A Helical Minibinder on the Face of a Cupin Domain

The binder covers a largely nonpolar sheet of β-strands, bordered by polar loops, on a cupin domain-containing protein from Candidatus Methanoperedens nitroreducens. Every structure and outcome described here is computed rather than measured.

Target sequence: MIEMKDALQTAPTVYTLLMENDRVRVLDVRVKPGEKVAMHAHPDHVAYVLGGQRLKFTSKDGKSKEYELKAGQVLWIEAGPHSVENISKVEAHVIMVELKPLIRPEIL

Starting binder, 81 residues: MKISEELENRGLERLAYFLAALQPEISEKQRKKALKKLRKIYSPEEAEAALELFREALKKAGGEMPKEFEELVEKFKKESQ

Backbone model:
Amino acid sequence: MIEMKDALQTAPTVYTLLMENDRVRVLDVRVKPGEKVAMHAHPDHVAYVLGGQRLKFTSKDGKSKEYELKAGQVLWIEAGPHSVENISKVEAHVIMVELKPLIRPEIL
Amino acid sequence: MKISEELENRGLERLAYFLAALQPEISEKQRKKALKKLRKIYSPEEAEAALELFREALKKAGGEMPKEFEELVEKFKKESQ
């Protein structure tokens, strides 16, 4: 098994730490137009979109999905590795709330 | 208001849950069900801490507090009295 790298270690220009404790990490995420972010992993997390247009996510198995972003959008994203590419001309701007593995949310 | 370290810890966990309750893919009925579940686990003080921490995060990130999130938390606080 290949060890998965943390987002802050992989892309310190994309992910900026806002707040952190032993259960949660909150990141400011900015992906510039055309920017590619190497494969890295997140725990379960919630993304609140501040801005952006379109991102392409590629999972570990090589499969890709494109997502349309709109300001105000909220996404629940399960733990796992991905790479990210901003395939648009609009900077993607997201607040990301990561849930560390010791705590699982009971939502829905 | 000053947030204790313990309350800050719980507030950050609650932030994720409140944001998840705003997912556009869930119905209003599902959202109410999620909030009812949150009330069984959390207190109004933890809800207020989540709101203040999100406000702080948005300020640092250059964003604005979404009215829907603020209203959700305030509704939660009122119904938990």

The binder's first and third helices lie against this sheet, over target residues that include M19, V24, Y48 and I95. Each mutant carries one or more swaps in the binder and is compared with the template, the best design up to that point.

Mutant 1. E56->V alters a third-helix glutamate that rests on the target's M19. The model expects binding to hold, and the template stays. Valine also touches M19, suggesting that the contact relies on side-chain carbons rather than charge.

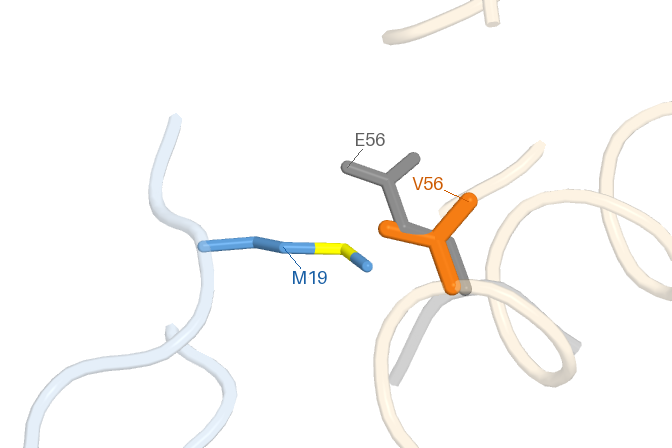
E56->V beside the target's M19, with the old side chain gray, the new one orange and the target's residues blue. Here and below, any dashes link polar atoms that lie close in one sampled model; the description keeps to bonds found in a majority of the models.

Mutant 2. L19->Y replaces a first-helix leucine lying against the target's V46 and Y48. Engineered into the template, the swap is predicted to loosen binding greatly and is discarded. No reliable bound arrangement emerges. This patch probably needs a compact nonpolar group, whereas tyrosine brings a long ring and a hydroxyl.

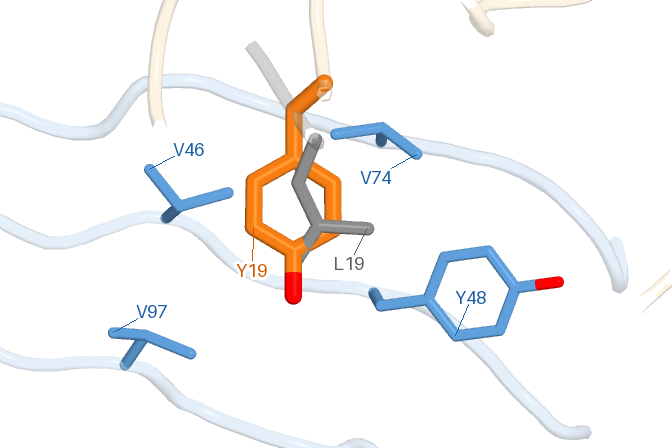
L19->Y with the target's V46, Y48, V74 and V97.

Mutant 3. F54->I/P66->D changes two neighbors of the target's Y48: third-helix F54, which also touches I95, and loop residue P66. This form performs far worse than the template in the prediction and is dropped. The binder cannot be placed with confidence. Losing an aromatic ring or putting a charge near Y48 could each be responsible.

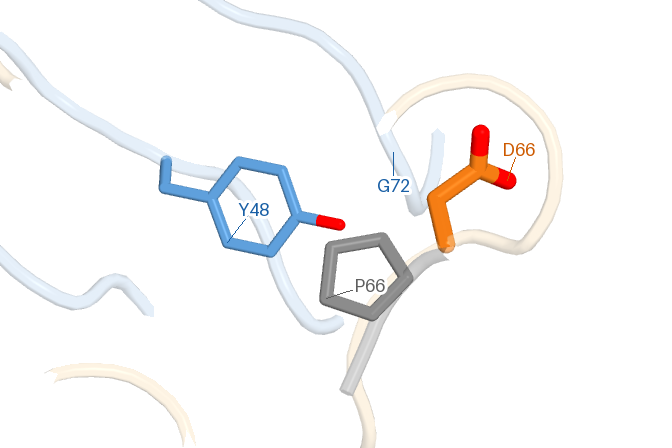
P66->D with the target's Y48 and G72.

Mutant 4. R14->M/K37->R changes residues in the first and second helices, neither in steady contact with the target. Predicted binding improves greatly, and this mutant becomes the template. R37 lies against I107 in the target's C-terminal tail and hydrogen-bonds to its backbone. The binder's L38 also reaches I107, and its Q23 touches and hydrogen-bonds to the target's W76, while its L15 leaves the target's V97. Engaging the tail plausibly helps, but M14, though still without steady contact, could contribute through the binder's fold.

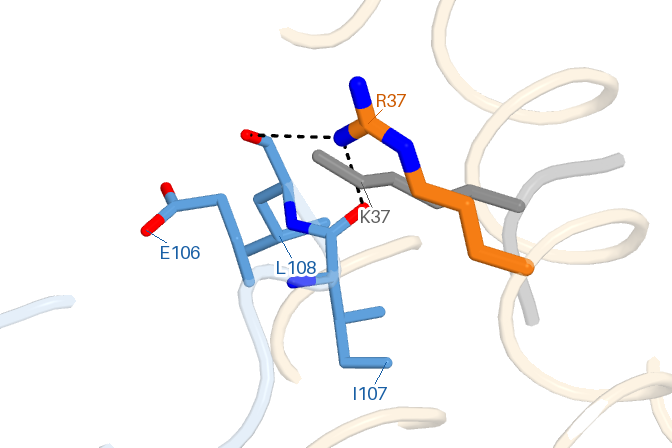
K37->R with the target's E106, I107 and L108.

Mutant 5. N9->D alters a first-helix residue whose backbone hydrogen-bonds to the target's N21. The swap leaves computed affinity about the same and is not kept. Aspartate adds a hydrogen bond and packing with N21 but sits near the target's like-charged D22. Elsewhere, binder A34 meets target L108, binder R10 nears the like-charged target R23, and the bond to W76 disappears. Gains and costs may cancel.

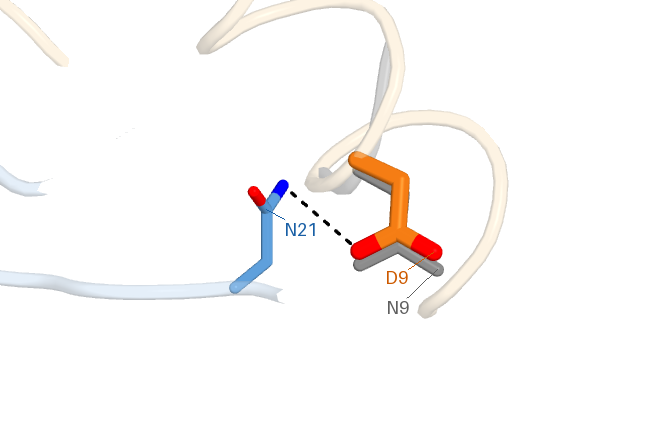
N9->D beside the target's N21.

Mutant 6. I41->L exchanges a second-helix residue resting on the target's P105. Binding is predicted to stay put, so I41 remains. Leucine makes the same contact, and either branching pattern apparently suits the proline ring.

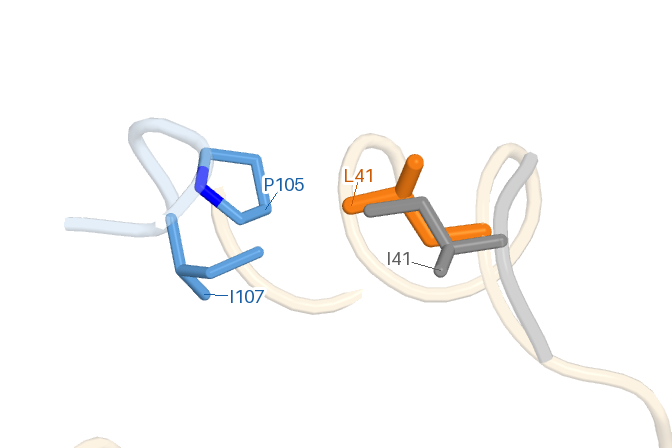
I41->L with the target's P105 and I107.

Mutant 7. F18->L/A21->P changes two first-helix residues: F18 has no steady target contact, and A21 grazes the target's L108. The model expects little change in binding, and neither swap is adopted. Neither new residue holds a contact. The binder gains packing on the target's V74, V97 and L99, while its L19 leaves Y48, its Y17 leaves I107 and its R37 loses the backbone bond. This looks like an even trade.

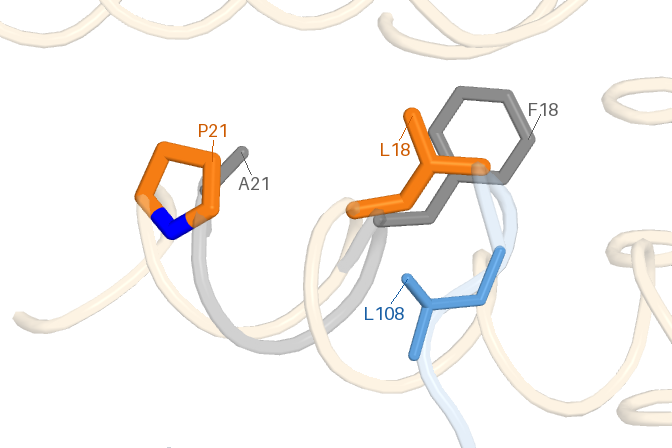
F18->L/A21->P with the target's L108.

Mutant 8. L7->A shortens a first-helix residue with no steady target contact. The swap tightens predicted binding, and the mutant becomes the template. A7 makes no steady contact either, but the binder's L12 gains the target's E20 and V26, and its E13 gains V24. The effect seems indirect, perhaps a resettling of the helix.

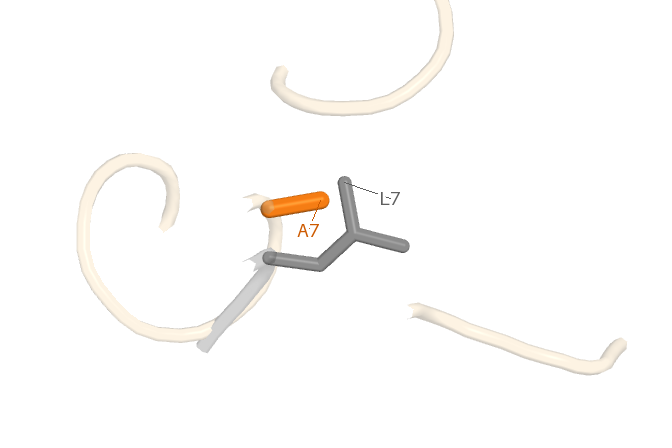
L7->A, with no target residue near enough to be drawn.

Mutant 9. K60->L replaces a third-helix lysine that touches the target's L18 and hydrogen-bonds to its backbone. This form is computed to perform on a par with the template, which is retained. Leucine keeps the packing without the bond, so the bond may be worth little, or a more nonpolar contact may compensate.

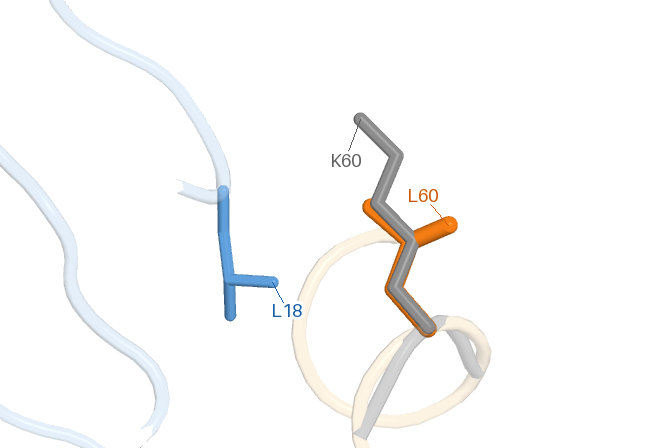
K60->L beside the target's L18.

Mutant 10. L19->Q changes the leucine on the target's V46 and Y48. Modelled binding deteriorates sharply, and leucine stays. As with tyrosine, no dependable complex is found. Glutamine is close to leucine in size, so bulk alone cannot explain both results; the patch probably resists burying polar groups.

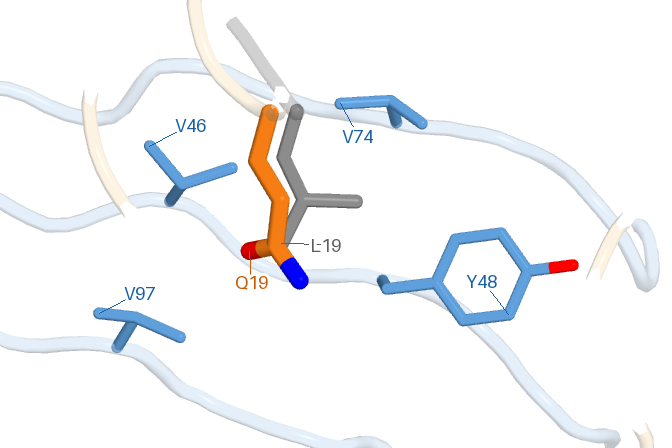
L19->Q with the target's V46, Y48, V74 and V97.

Mutant 11. L22->V trims a first-helix residue that only brushes the target's V74. The swap decreases predicted affinity and is set aside. Valine brushes V74 too, so the contacts offer no explanation. Its β-branching, which suits helices poorly, or looser packing within the binder may matter.

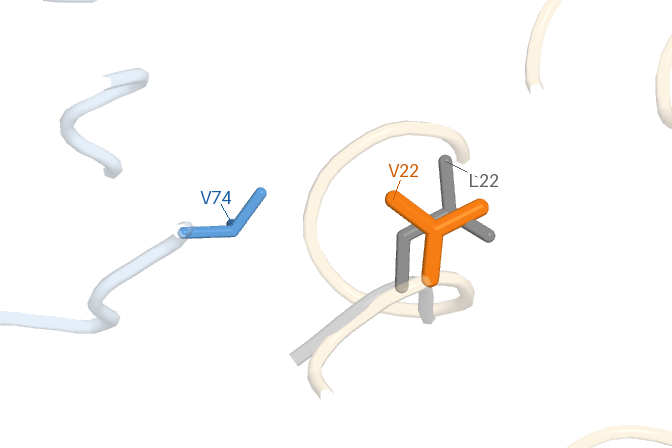
L22->V beside the target's V74.

Mutant 12. R37->K restores lysine where arginine touches the target's I107 and bonds to its backbone. In the model, binding stays level, and R37 is kept. Lysine loses the bond but packs against I107. The bond therefore appears dispensable, and arginine alone is unlikely to explain mutant 4.

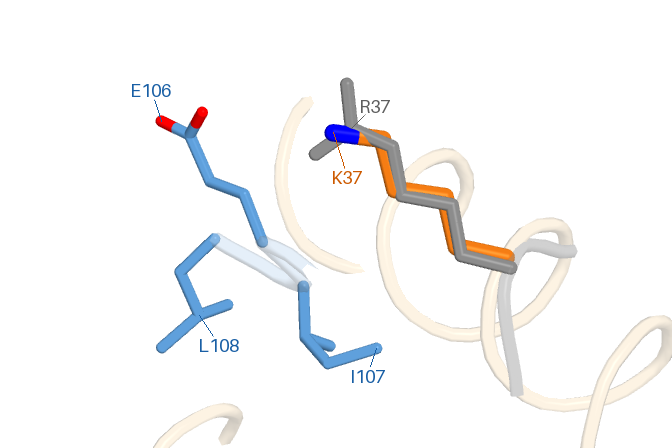
R37->K with the target's E106, I107 and L108.

Mutant 13. A57->F enlarges a third-helix residue in faint contact with the target's L18, M19, V26 and I95. The model expects binding to hold, and the template stands. The ring packs against the first three, but binder L12 leaves E20, binder E56 leaves M19 and binder K60 loses its backbone bond. The added bulk seems to displace about as much as it contributes.

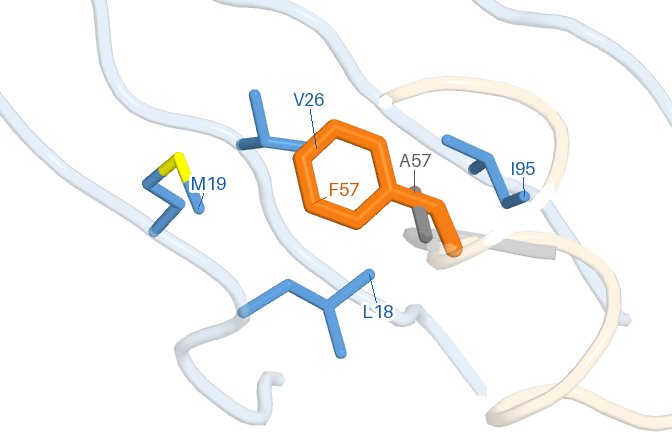
A57->F with the target's L18, M19, V26 and I95.

Mutant 14. L12->E replaces the first-helix leucine that meets the target's M19, E20, V24 and V26. The swap is predicted to loosen binding severely and is rejected. Glutamate keeps M19 and V24 and hydrogen-bonds to N21, but gives up E20 and V26; the binder's E13 and E56 also lose packing. A new hydrogen bond probably cannot repay the cost of a carboxylate among nonpolar side chains.

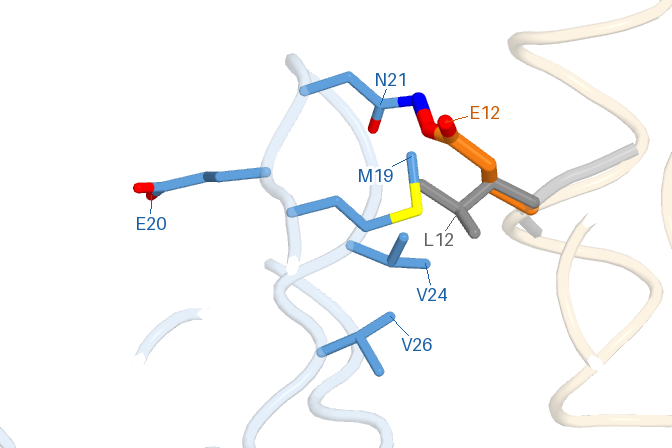
L12->E with the target's M19, E20, N21, V24 and V26.

Mutant 15. R37->P changes the second-helix arginine that packs and bonds with the target's I107. This form performs worse than the template in the prediction and is not retained. Proline has no steady contact, binder E13 loses a salt bridge to target R104, and binder L12 shifts from E20 and V26 toward N21. Proline lacks the reach of arginine or lysine and may also distort the helix.

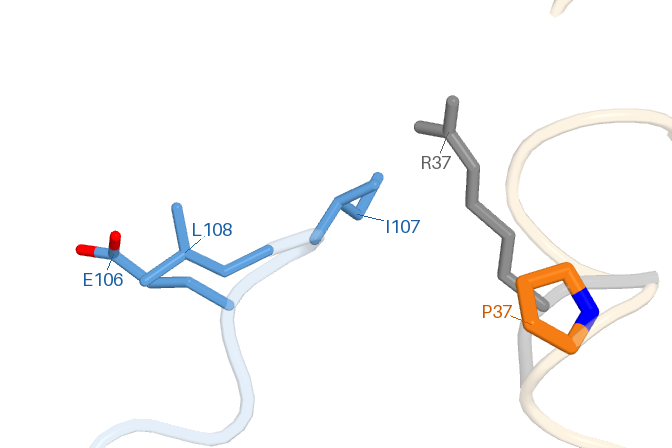
R37->P with the target's E106, I107 and L108.

Mutant 16. Y17->V/R37->M changes first- and second-helix residues that both lie against the target's I107. Predicted binding deteriorates, and the template is unchanged. V17 only skims I107 and L108, and M37 has no steady contact. Binder I41 leaves P105, and binder E13 loses V24 and R104. A weaker hold on the tail is a likely cause, though the two swaps cannot be separated.

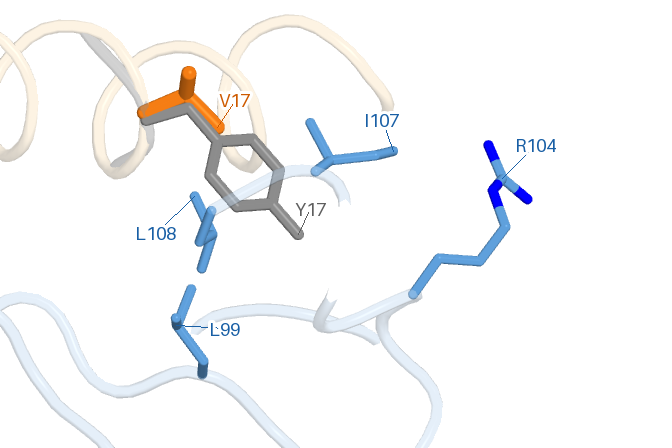
Y17->V with the target's L99, R104, I107 and L108.

The best design is mutant 8, carrying L7->A/R14->M/K37->R. It is predicted to bind far better than the starting binder, with a confidently modelled interface.

Final binder: MKISEEAENRGLEMLAYFLAALQPEISEKQRKKALKRLRKIYSPEEAEAALELFREALKKAGGEMPKEFEELVEKFKKESQ

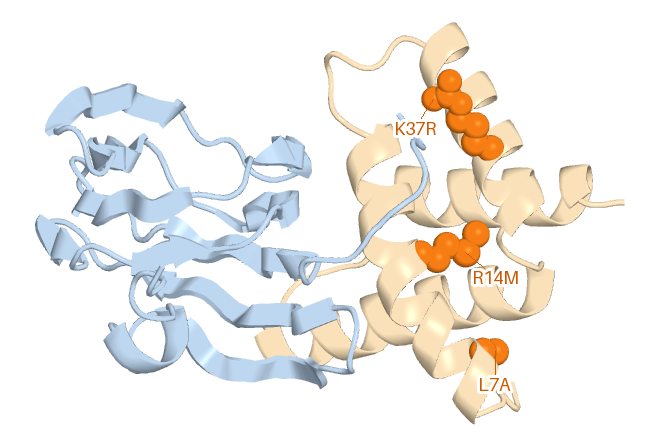
The final complex, with the target pale blue, the binder pale orange and the side chains that differ from the start as orange spheres.

On the sheet, the predictions favor compact nonpolar side chains: leucine at binder position 19, against the target's V46 and Y48, and at position 12, against M19, V24 and V26. The binder's F54 and P66 also cover Y48 and are worth preserving, although they are tested only together.

At the target's tail, the predictions favor a long basic residue at binder position 37, either arginine or lysine, with Y17 beside it on I107 and isoleucine or leucine at 41 on P105. Residues with little or no target contact also count: alanine is preferred to leucine at 7, and leucine to valine at 22. Positions 9, 56, 57 and 60 accept the swaps tried without predicted gain. The models argue against polar or bulky groups at 19, negative charge at 12, proline at 37, and changes that release the tail.